The starting design is a 92-residue minibinder that lays two helices against an Actinomycetes mannose-6-phosphate isomerase of the cupin superfamily. Nothing here is measured: structures and binding effects alike are computational predictions.

Target sequence: MSRATVVDQSDLPIELDGSAVEFEGRDHGGSVSVILVSTDEDGAGPRLHRHPYDETFVIRGGQALFTVGDQELVGRAGQIIVVPAQVPHKFAKTGPERLEMTDVHASPVFITEWLE

Starting design: QSLEEVARLQRENARKKSMLEGQKAAALADIKRAKAVLEAAGGDDPELKAQHRAARRVRYQYRQQLQSVEYLEVQLNEEAERLRARESGLVQ

Co-folded model of the target and the binder:
Amino acid sequence: MSRATVVDQSDLPIELDGSAVEFEGRDHGGSVSVILVSTDEDGAGPRLHRHPYDETFVIRGGQALFTVGDQELVGRAGQIIVVPAQVPHKFAKTGPERLEMTDVHASPVFITEWLE
Amino acid sequence: QSLEEVARLQRENARKKSMLEGQKAAALADIKRAKAVLEAAGGDDPELKAQHRAARRVRYQYRQQLQSVEYLEVQLNEEAERLRARESGLVQ
């Protein structure tokens, strides 16, 4: 019998500066993994990297400058950005408002190739 | 590099993966204890908040170590497939 799994975010791993809370689906019976990004630090974001799966960024507040392959674009609240598998990317928080973003990794575990 | 060498590295990496997964899972108990202590003290004590956050960071550190292990697993699996294909003459 299938039932919902409820996970408190306060039980999840948190990055050193508090800017990202990590959820891996494998730990909880799910097929995707999620990073919950919340930061007001200008320039906050990962180094250039890629994944063997696509990643979807759901931006709920603020904005960030994304580098996706050869493109640069500003992602803003209300937008969803999809980065295909194997495409190098990074982002950096910009603008005056706090960045609130959910990063959905199409994998039950995080797999990352750092390019920088 | 041979298929036997890759298989040995795969086994070593799998053992490390299993150990880290156990440590990451056990770190959850530490988080729950720190959270319970914080809540029992009213939820606002700065030092207890820091201890709870520190416990969450320890779990993150194990997850970060697993990142290297997960990546190496992918690399070793791909190398094994390349070596098998080379022996069969299908690809280089």

The binder's first helix offers lysines to the target's acidic D8, D11, E24 and D27. Its second helix follows the target from Q9 through L16, then reaches the loop around F110 to E113. Each candidate makes its swaps on the best design so far, the incumbent, and is judged against it.

## Candidate 1: I31N

With I31N, the binder may well bind less avidly, the prediction suggests. On the first helix, isoleucine rests against target D11, whereas asparagine hydrogen-bonds to its backbone. Binder L28 and K32 both lose hold of D11, which perhaps outweighs the contacts gained. I31 stays.

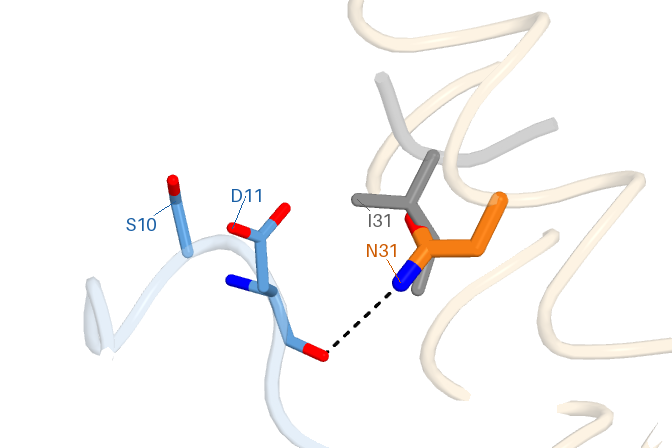
I31N beside target S10 and D11, with the old side chain gray, the new one orange and target residues blue. The close-ups each come from a single predicted structure, whose polar contacts are dashed; the text counts only contacts that most of the models share.

## Candidate 2: R56Y

In our computational screen, R56Y is predicted to weaken binding sharply. From the second helix, arginine hydrogen-bonds to the backbone of target Q9, S10 and L12 and lies against S10 and I14. The variant cannot be placed reliably, probably because tyrosine cannot reproduce arginine's spread of hydrogen-bond donors. R56 stays.

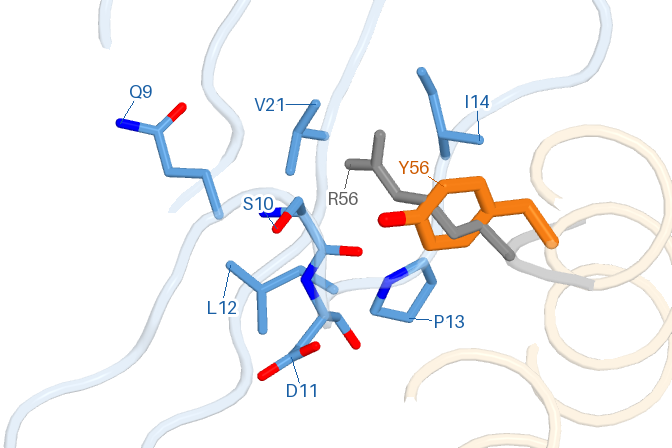
R56Y laid onto the earlier design's pose, with target Q9 through I14 and V21.

## Candidate 3: R57D

Owing to R57D, the complex is expected to weaken greatly. This second-helix arginine touches target L16 and hydrogen-bonds to its backbone; with aspartate, no dependable arrangement emerges. A short carboxylate is plausibly a poor neighbour for leucine, especially on an acidic surface. The incumbent stands.

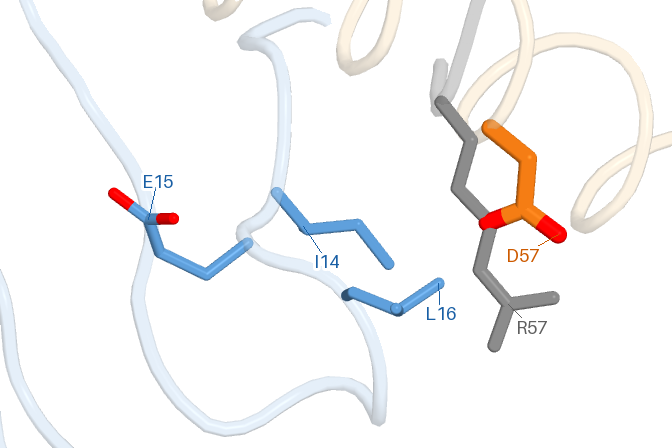
R57D near target I14, E15 and L16.

## Candidate 4: R57V

With R57V, the modelled binder may well grip more tightly. Valine gives up the hydrogen bond but keeps the contact with target L16. Binder R53 now bonds to the L16 backbone, and binder R56 gains a main-chain hydrogen bond with target I14. Position 57 seems to need nonpolar surface, which valine and arginine's stem supply and aspartate largely lacks. R57V is carried forward.

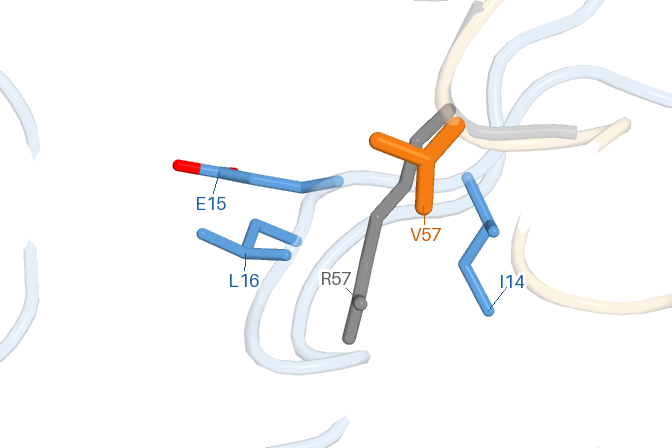
R57V near target I14, E15 and L16.

## Candidate 5: I31N

Our screen predicts that I31N, on this incumbent, leaves binding about unchanged. Asparagine only grazes target D11, where isoleucine sat snugly. Elsewhere, binder Q67 trades target W114 for contacts with F110 and T112, and binder R59 loses a salt bridge to target D27. The contacts do not explain why the swap costs less this time. I31 stays.

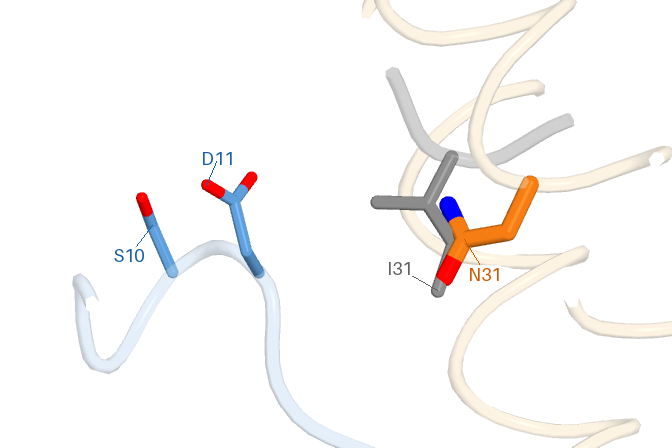
I31N beside target S10 and D11.

## Candidate 6: R56T

Owing to R56T, the modelled complex weakens severely and has no trustworthy geometry. Threonine is presumably too short to reach the backbone of target Q9, S10 and L12 as arginine does. With both a large and a small replacement faring badly, arginine's combination of reach and donors looks important, and it is retained.

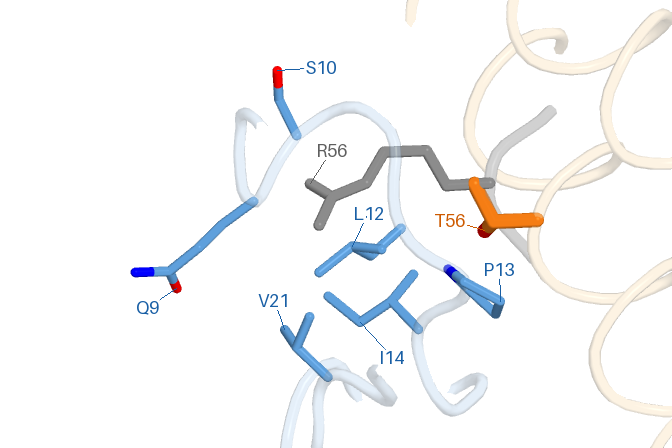
R56T among target Q9, S10, L12, P13, I14 and V21.

## Candidate 7: R53E and E70Y

With R53E and E70Y, both on the second helix, the binder is expected to bind less avidly. Binder E53 touches target I14 but lacks arginine's bond to the L16 backbone. Binder Y70 replaces a salt bridge to target R26 with a hydrogen bond and settles against V109 and I111. The pair alone cannot tell us which swap is responsible, and it is set aside.

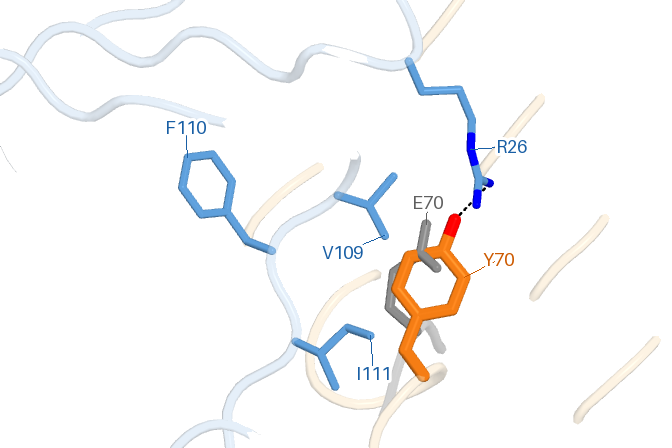
E70Y with target R26, V109, F110 and I111.

## Candidate 8: R53Q

In the screen, R53Q is predicted to leave binding much as it was. Glutamine loses arginine's hydrogen bond to the target L16 backbone and merely brushes I14 and G18. That bond therefore seems dispensable here, as does the positive charge. The incumbent is kept.

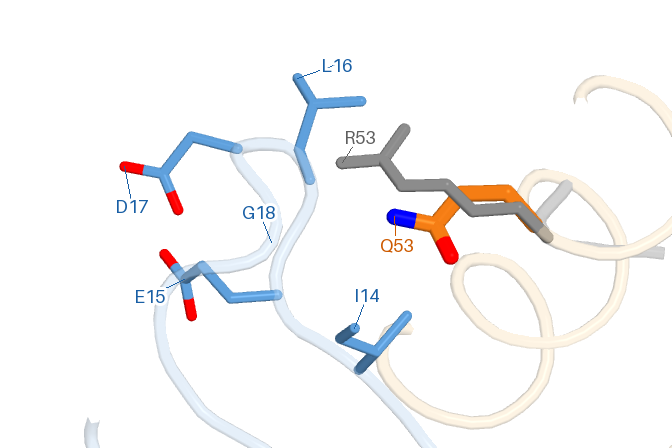
R53Q along target I14 through G18.

## Candidate 9: R53K and R59A

Owing to R53K and R59A together, the computed complex strengthens. Lysine preserves the bond to the target L16 backbone. Alanine, also on the second helix, still meets target P13 but gives up arginine's links to D11 and D27. Binder L28 now reaches P13 too, while binder R56 loses its bond to target S10. A closer fit around the proline may help, though neither swap is tested alone. Both are carried forward.

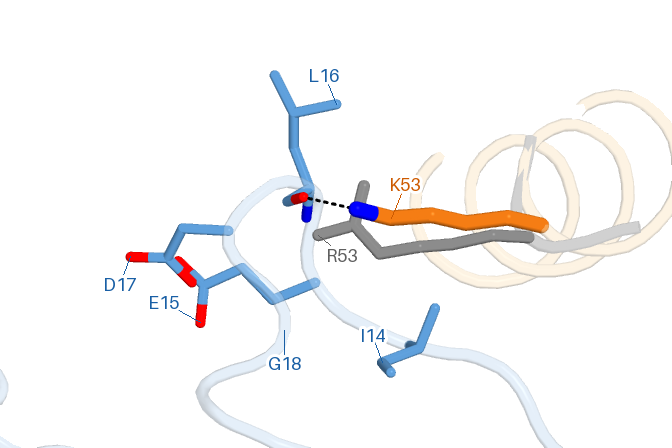
R53K along target I14 through G18.

## Candidate 10: A59I

With A59I, the binder may well hold less firmly, by our prediction. Isoleucine touches target P13 as alanine does, but binder Y60 loses that proline and binder K53 loses its bond to target L16. Branched bulk may be nudging the helix out of place. A59 stays.

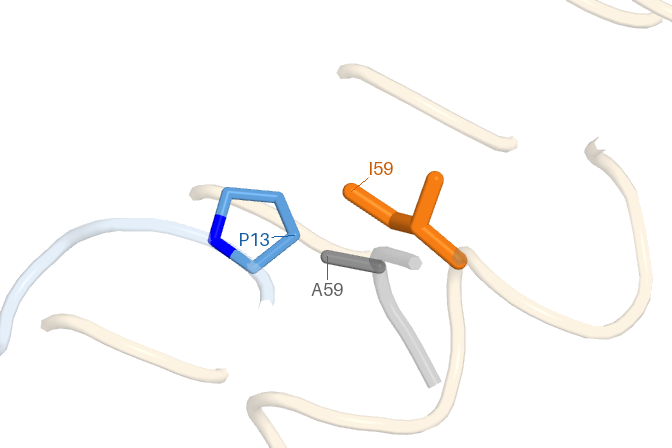
A59I beside target P13.

## Candidate 11: K24H

Our screen predicts much weaker binding for K24H. The first-helix lysine forms salt bridges with target E24 and D27, while histidine scarcely reaches D27. Binder R63 also shifts its salt bridge from target E22 to E24. Shorter and mostly uncharged, histidine probably serves this acidic patch poorly. The lysine stays.

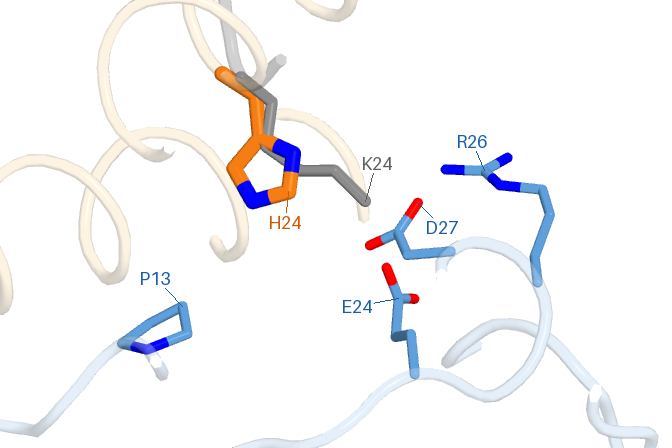
Binder K24H with target P13, E24, R26 and D27.

## Candidate 12: I31K

Owing to I31K, the complex is predicted to weaken. Lysine keeps isoleucine's contact with target D11 and adds a salt bridge and a backbone hydrogen bond there. However, binder K35 and H52 lose hydrogen bonds to target S10, and binder L28 leaves target P13. The local gain apparently comes at the neighbours' expense, so I31 remains.

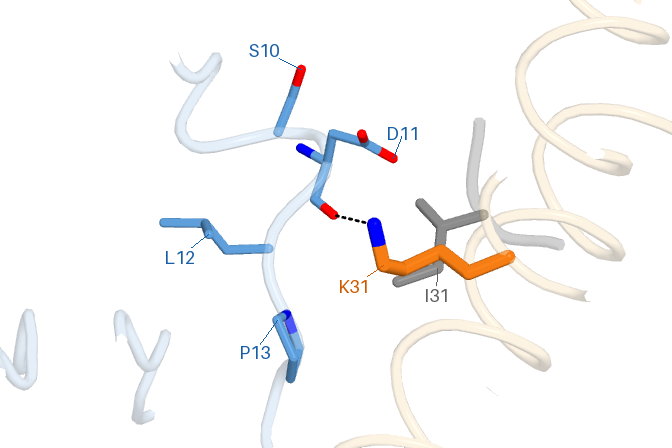
I31K beside target S10 through P13.

## Candidate 13: A59W

With A59W, the binder is expected to bind far less avidly. Alanine fits against target P13, but the tryptophan variant finds no convincing placement. Since long, flexible arginine was accommodated here, the trouble with tryptophan and isoleucine is probably bulk that cannot bend away. A59 stays.

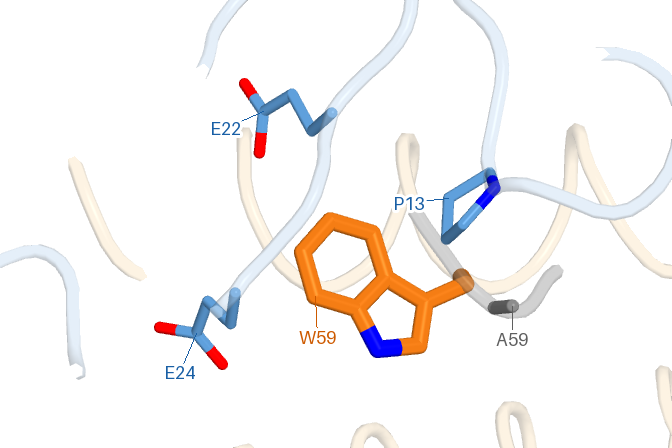
A59W with target P13, E22 and E24.

## Candidate 14: E70Y

In our screen, E70Y alone is predicted to strengthen binding. Glutamate's salt bridge to target R26 gives way to a ring lying against V109 and I111, likely a good match for those nonpolar side chains. Binder Q67 gains contacts with target F110 and T112, and binder Y71 with target P52. Binder K17 and K24 no longer sit near the like-charged target R26, though binder E21 loses its salt bridge there.

This points to R53E as the liability in the earlier pair, perhaps through repulsion from the acidic target, although the backgrounds differ. E70Y is carried forward.

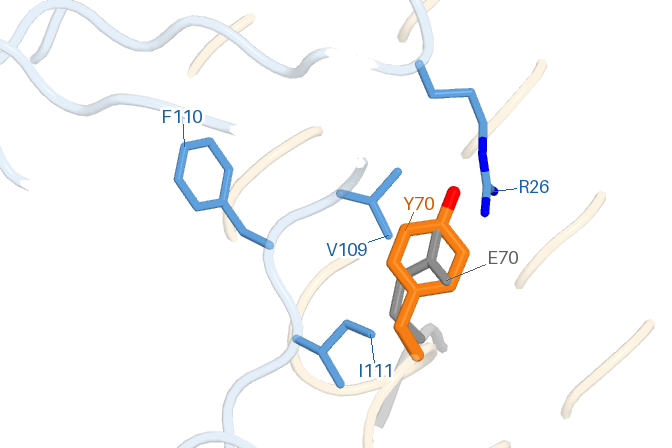
E70Y with target R26, V109, F110 and I111.

## Candidate 15: Y60L

After Y60L, the modelled complex holds about as before. From the second helix, leucine covers the same target residues as tyrosine, P13, I14, E15 and E22, and binder Q64 gains a hydrogen bond to target E15. Coverage seems to matter more than aromaticity. The incumbent keeps Y60.

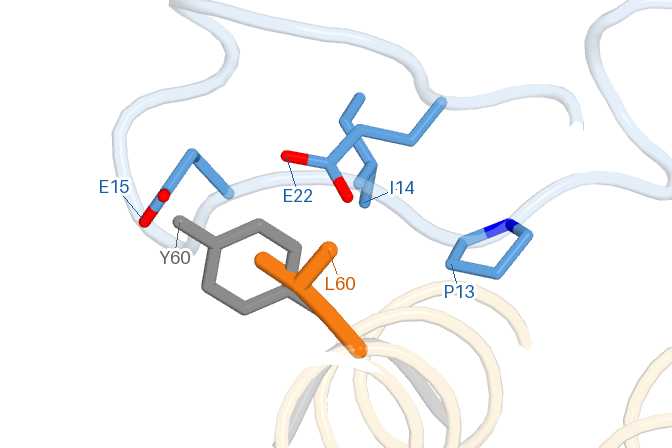
Y60L with target P13, I14, E15 and E22.

## Candidate 16: K32I

With K32I, the binder is predicted to bind much as before. This first-helix lysine now only skims target D11, and isoleucine makes fuller contact. Nonpolar contact with an aspartate presumably earns little, and K32 stays.

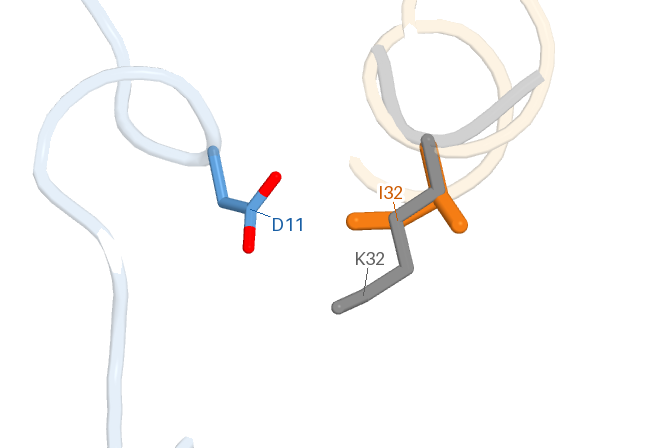
K32I beside target D11.

## The final design

The best design overall is candidate 14, carrying R53K, R57V, R59A and E70Y. It is predicted to bind far better than the start, and its interface is modelled with confidence.

Final sequence: QSLEEVARLQRENARKKSMLEGQKAAALADIKRAKAVLEAAGGDDPELKAQHKAARVVAYQYRQQLQSVYYLEVQLNEEAERLRARESGLVQ

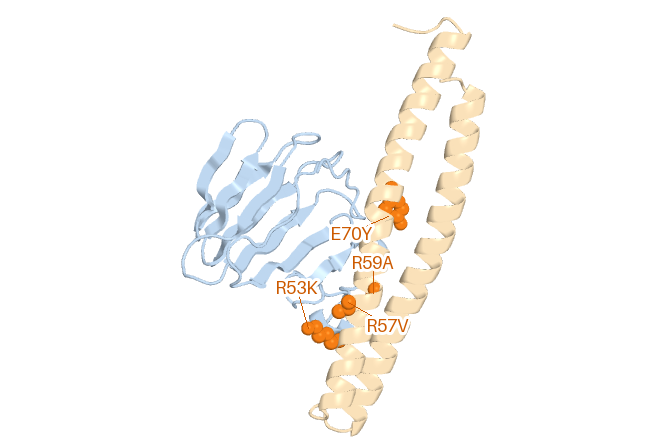
The whole final complex, with the target pale blue, the binder pale orange and the side chains that differ from the start as orange spheres.

## What this target wants

The predictions favor long, basic side chains at the binder's anchors: R56 donating hydrogen bonds to the backbone of target Q9 and L12, and K24 pairing with target E24 and D27. Binder K35 and R63 also form salt bridges, and binder Q67 and Y71 engage the loop around target T112, though none of these is varied.

Where the target is nonpolar, they favor fitted nonpolar surface: binder V57 against target L16, binder Y70 against target V109 and I111, and tyrosine or leucine at binder position 60 over target P13 and I14. Alanine suits binder position 59 beside that proline, and neither replacement improves on I31. Binder position 53 accepts arginine, lysine or glutamine, and position 32 lysine or isoleucine.

They disfavor tyrosine or threonine at binder position 56, histidine at 24, stiff bulk at 59, and an acid at 57 or probably 53. They also caution against adding a polar bond, as at 31, when neighbouring contacts are lost in exchange.